Designing an antibody Fv against a DUF4440 domain-containing protein

The target is a DUF4440 domain-containing protein from a Rhodospirillaceae bacterium.

Target sequence: MTRRDELVTEVVDLLARYQQAIETGTRDEIQTMVHLPVGYITEDDVQMRERYPFDPVKLREVTGFHHGKSEYDVIAVDETKAHIQITATRMRADDSPIEYVSAFYILQKRDGTWKIAAFSGIRTEA

Starting VH and VL, each numbered sequentially: VH: EVQLQQSGAEVVRSGASVKLSCTASGFTITDHVIHWVKQRPEKGLEWIGWIVPGINIKYVPKFQGKATMTADTSSNTAYLQLSSLTSEDTAVYYCNADSKDPSDDFNYWGQGTLVTVSA VL: DIVMTQSQKFMSTSVGDRVSITCKASQNVDDYLAWYQQKPGQSPKLMIYSASYRATGVPDRFTGSGSGTDFTLTISNMQSEDLADYFCQQSLNGTVTFGAGTKLELK

A model of the two together, with the target as the first chain:
């Protein structure tokens, strides 16, 4: 097992917990996995947010999101930073699809802990 | 151009019902959260509830039974029906389209519809 | 039931002044706080969301601050077009309540 393989395992493990918190958790739980302030690239600007910008409880309530299926593509990783593309299908409780999402994440390891430092979502077609 | 166009002013009898409309242009109502808000000069703004067409509805408890929110996706129109009208229902009613994403600043209001309840 | 209190109903001001409008929540609403502007005969317009972020097209003389229970909307270098009613709004837990408003008037 290479050092790269070990690092990939670490960052994918963080993102799996993050995706689980989106499915069943709260914004406060997500914020333990995010460096604050966090970089958030919108359609129009770049923001440094003192709070994680999404509320997963509200998101589930207004979209009907119940669970998702995610794929992780680790573009680059070293001892302190990682670049990861996530693609996901958001589904209702009956497994019908709601939407397909794509986002690029920048992770940073500080004091032995990987957290999300910045991210950008891009609308994709199914 | 993003716009919410509300139906015209209503004068209705006490005890009757009225159905107000809110038609969107420049965006699709199923992609948004649609709120209804009541405004009286002495009482300020009162939130009635929101509807996410085809997904979910939430009402303030005092408006459950009074207000019914619906939507017609084919006409891109949200509706507010008010039943058993009393003088307390005399107000301006706004529709407001908000993003499903709470970090987004998408926020547009209709021009308001005056409902006047006569005895 | 979260009550939003704007203690000043009216504020007298002059063009060029720095104006601060306050809003107090009856319980912690985190950053789920917005500010709206409403001019006579018009619908409300979103000015500030998430306590401190300006909506698109809002001049940078408008600044939102605070978190939890105490919030402030500040207008630096007040302009005549800023004369309006200003309402705070909380949206914690998918419910919405508004403050009673603060009306800016010329001295």

The structures here are computer models, so every effect on binding is a prediction, not a measurement.

Round 1. What does histidine in place of VH Ser99, in CDR-H3, do?

Result: The change is predicted to strengthen binding and becomes the running best. Serine has no steady contact, whereas the histidine's backbone hydrogen-bonds to target Lys58. The pose also shifts, bringing VH Ile55 against target Arg92 and Ile98, so the benefit may come partly from repositioning.

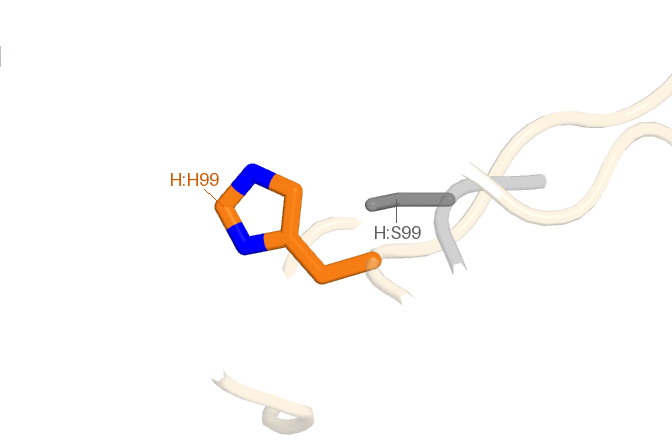
Histidine in place of VH Ser99, with the old side chain gray and the new orange; target residues, blue in close-ups, are too distant to appear. In every panel, a dashed line is a polar contact in that particular model; some don't hold up in repeat predictions, and the text doesn't count them.

Round 2. What happens with serine in place of VH Val33, in CDR-H1?

Result: Serine is predicted to weaken binding and is dropped. Valine rests against target Val62, which the smaller, polar serine only grazes. The pose shifts and VH Ile55 loses target Arg92 and Ile98, suggesting that bulk here helps seat the antibody.

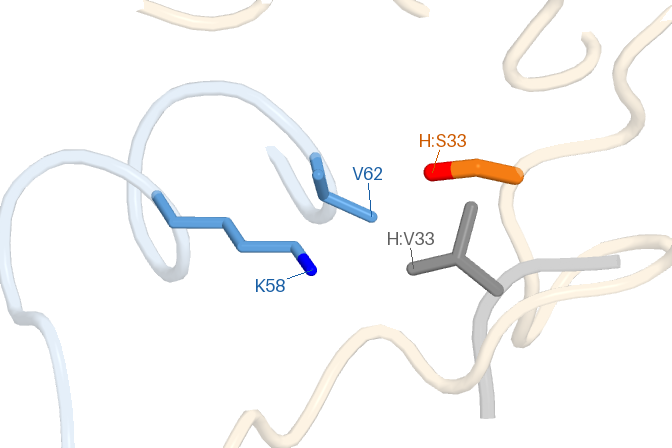
Serine in place of VH Val33, with target Lys58 and Val62.

Round 3. How does alanine in place of VH Ser103, in CDR-H3, fare?

Result: Predicted binding is about the same, and serine stays. Alanine gives up a hydrogen bond to the backbone of target Asp55, but its own backbone keeps the bond to target Pro53 and adds bonds to Arg27 and Arg49. The hydroxyl seems dispensable.

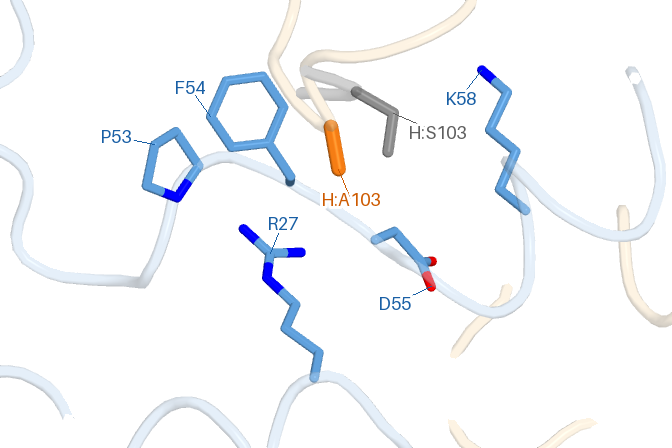
Alanine in place of VH Ser103, with target Arg27, Pro53 and Asp55.

Round 4. What about glutamine in place of VH Asp104, in CDR-H3, with serine in place of VL Gly94, in CDR-L3?

Result: The pair leaves predicted binding much as it was and is not kept. Neutral glutamine loses the salt bridge to target Arg49. Serine hydrogen-bonds to target Glu61, as the glycine backbone did, and the pose shifts. Gains and losses may cancel.

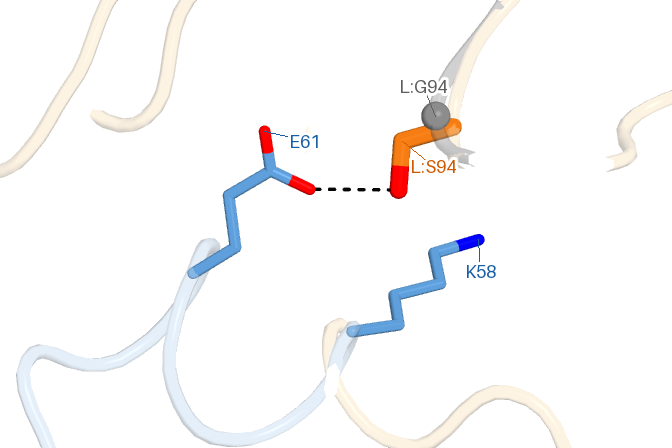
Serine in place of VL Gly94, with target Lys58 and Glu61, the old binder laid onto the new pose.

Round 5. What follows from valine in place of VH Thr30, in CDR-H1, with glycine in place of VH Asp104?

Result: This pair is predicted to weaken binding greatly and is discarded. A faint contact with target Arg123 and the salt bridge to target Arg49 disappear, and in the shifted pose VH His99 loses target Lys58. Round 4 loses the same Arg49 bridge without a net cost, so that alone is an unlikely explanation. Glycine may loosen the loop, but valine could also be responsible.

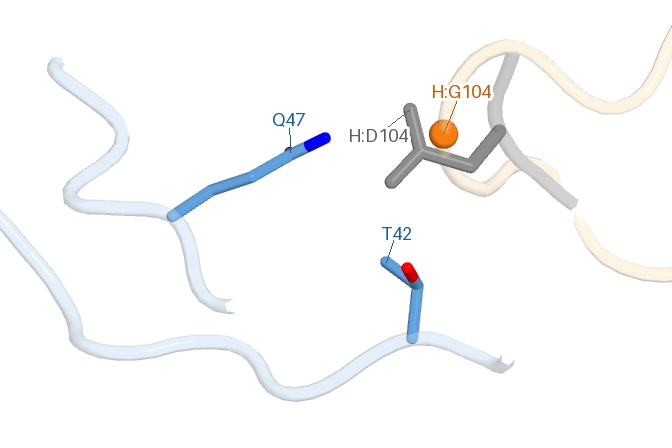
Glycine in place of VH Asp104, with target Thr42 and Gln47, the old binder laid onto the new pose.

Round 6. What is the effect of threonine in place of VH Asp31, in CDR-H1, with isoleucine in place of VH Asp101, in CDR-H3?

Result: Together they are predicted to weaken binding, so both are dropped. Threonine loses the salt bridge to target Arg123. Isoleucine still lies against target Phe54 but has no charge to pair with Arg90. The pose shifts, and bonds to target Lys58 go too. Neither change can be blamed alone.

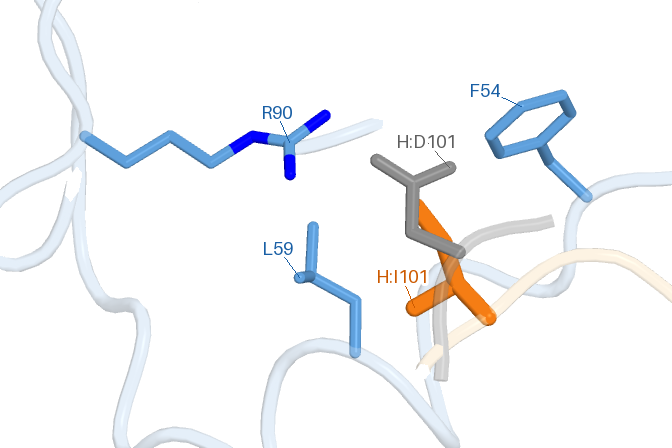
Isoleucine in place of VH Asp101, with target Phe54, Leu59 and Arg90.

Round 7. What about asparagine in place of VH Asp31, with glutamate in place of VH Asp101?

Result: The combination is predicted to strengthen binding, and both changes enter the running best. Asparagine gives up the bridge to target Arg123 but removes a negative charge near target Glu43. Glutamate keeps aspartate's contact with target Phe54 and bridge to Arg90, and remains near the like-charged Glu99. Reduced repulsion or longer reach could help. Set beside round 6, this suggests that the Arg90 bridge matters more than the Arg123 one.

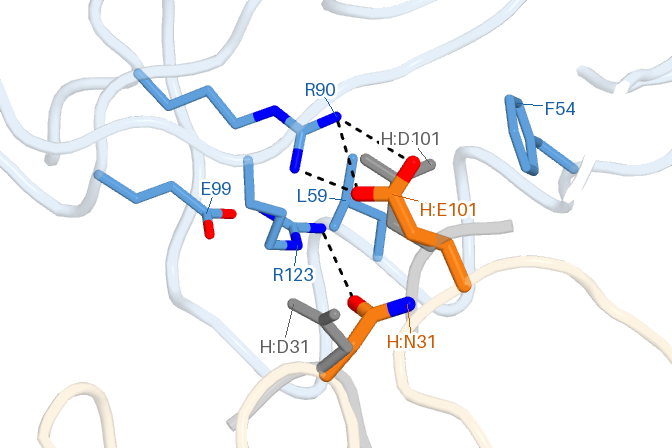
Glutamate in place of VH Asp101 and asparagine in place of VH Asp31, with target Phe54, Arg90, Glu99 and Arg123.

Round 8. How does arginine in place of VH Pro102, in CDR-H3, fare?

Result: Arginine is predicted to strengthen binding and joins the running best. Proline touches target Tyr40, Pro53 and Phe54; arginine keeps the aromatic partners, which suit its long chain and flat, charged tip. New hydrogen bonds link the backbones of VH Glu101 and target Asp55, and join VH Ser103 and VL Ser50 to target Arg51. Removing proline's constraint may let the loop settle better.

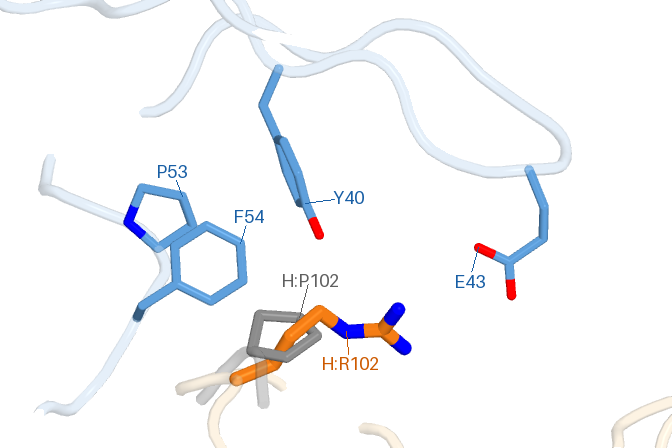
Arginine in place of VH Pro102, with target Tyr40, Pro53 and Phe54.

Round 9. What does asparagine in place of VL Tyr32, in CDR-L1, do?

Result: Predicted binding hardly moves, and tyrosine stays. Tyrosine lies against target Asp55 and hydrogen-bonds to it, while the shorter asparagine makes no steady contact. The contacts do not explain why this loss is tolerated.

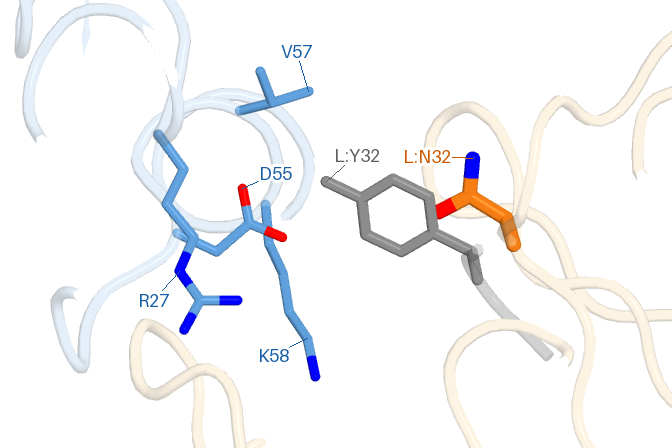
Asparagine in place of VL Tyr32, with target Arg27, Asp55, Val57 and Lys58.

Round 10. What happens with tyrosine in place of VH Ile55, in CDR-H2, and aspartate in place of VH Glu101?

Result: The pair is predicted to weaken binding and is set aside. Tyrosine keeps isoleucine's contacts with target Thr63 and Ile98 and hydrogen-bonds to Glu99, but the backbone bond to Arg92 goes. Aspartate bridges to target Arg123 instead of Arg90. Either difference could account for the decline.

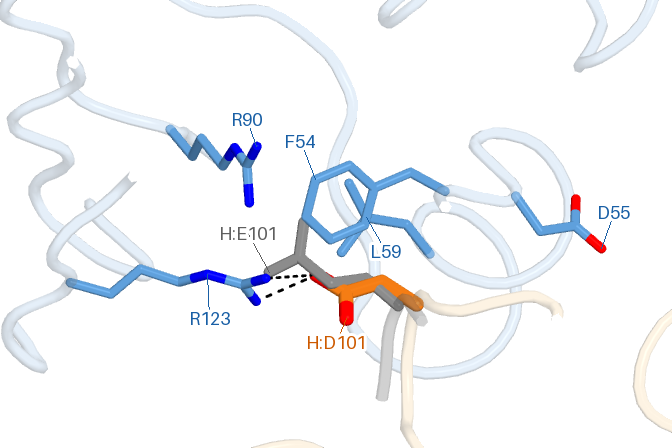
Aspartate in place of VH Glu101, with target Phe54, Arg90 and Arg123.

Round 11. What about glutamate in place of VL Asp31, in CDR-L1?

Result: No real difference in binding is predicted, so aspartate remains. It only brushes target Arg51, and glutamate finds no steady partner despite its extra length. This position probably contributes little in the current pose.

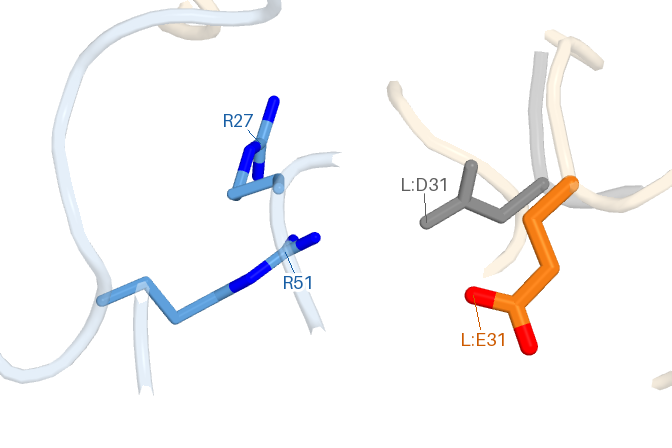
Glutamate in place of VL Asp31, with target Arg27 and Arg51.

Round 12. What comes of threonine in place of VH Val33, with threonine in place of VL Asn93, in CDR-L3?

Result: Binding is predicted to stay about level, and neither change is kept. The VH contact with target Val62 fades, and the VL backbone bond to target Glu61 gives way to a light touch. Serine at VH 33 also only grazes Val62, so that contact alone cannot explain round 2. Threonine's valine-like branching may help preserve the pose, though the second change clouds the comparison.

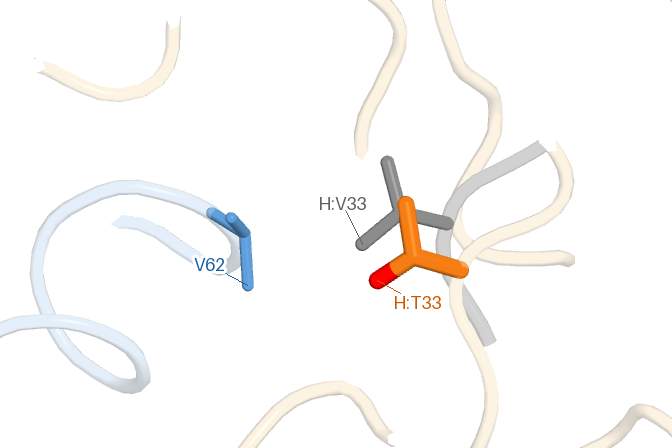
Threonine in place of VH Val33, with target Val62.

Round 13. What is the effect of arginine in place of VL Tyr53, in CDR-L2?

Result: Predicted binding is essentially unchanged, and tyrosine is retained. Both side chains lie against target Arg51, although arginine brings a like charge close. Arginines can stack, and solvent may soften the repulsion.

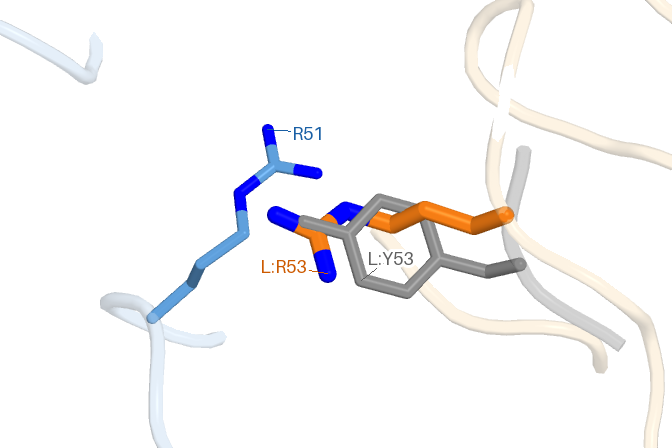
Arginine in place of VL Tyr53, with target Arg51.

Round 14. How does proline in place of VH Ile55 fare?

Result: Proline is predicted to weaken binding and is not adopted. It loses isoleucine's contacts with target Thr63 and Ile98 and the backbone bond to Arg92, probably because its ring is short and constrains the loop. The tyrosine design also lacks the Arg92 bond, hinting that it matters.

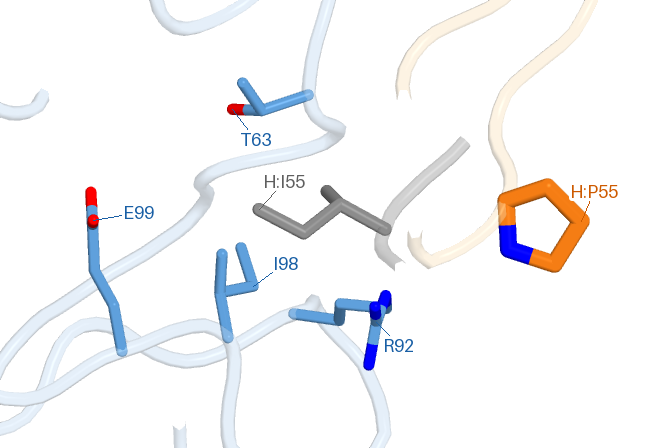
Proline in place of VH Ile55, with target Thr63, Arg92, Ile98 and Glu99.

The overall best is the round 8 design, carrying VH Asn31, His99, Glu101 and Arg102 with VL unchanged. It is predicted to bind far more strongly than the start, with a confidently modeled interface.

Its sequence: VH: EVQLQQSGAEVVRSGASVKLSCTASGFTITNHVIHWVKQRPEKGLEWIGWIVPGINIKYVPKFQGKATMTADTSSNTAYLQLSSLTSEDTAVYYCNADHKERSDDFNYWGQGTLVTVSA VL: DIVMTQSQKFMSTSVGDRVSITCKASQNVDDYLAWYQQKPGQSPKLMIYSASYRATGVPDRFTGSGSGTDFTLTISNMQSEDLADYFCQQSLNGTVTFGAGTKLELK

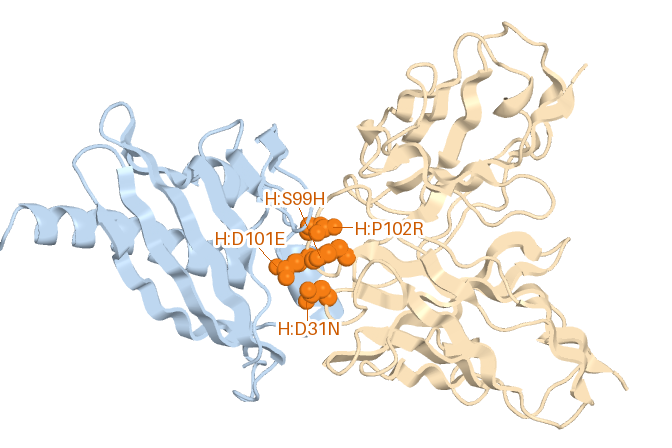
The final complex, with the target pale blue, the binder pale orange and side chains that differ from the start as orange spheres.

The predictions favor an interface centered on CDR-H3. They prefer histidine at VH 99, its backbone bonded to target Lys58, and arginine at VH 102, against target Tyr40 and Phe54. At VH 101 they favor an acid that bridges to target Arg90 while lying against Phe54 and Leu59, with glutamate the best candidate, though it is never tested alone. Beside this loop, they favor a branched side chain at VH 33, facing target Val62, and isoleucine at VH 55, touching target Thr63 and Ile98 with its backbone bonded to Arg92. VH 103 and the VL positions tried appear more forgiving.

The models argue against serine at VH 33 and proline at VH 55. Three pairings are also best avoided, although the blame within each is unresolved: VH Val30 with Gly104, VH Thr31 with Ile101, and VH Tyr55 with Asp101.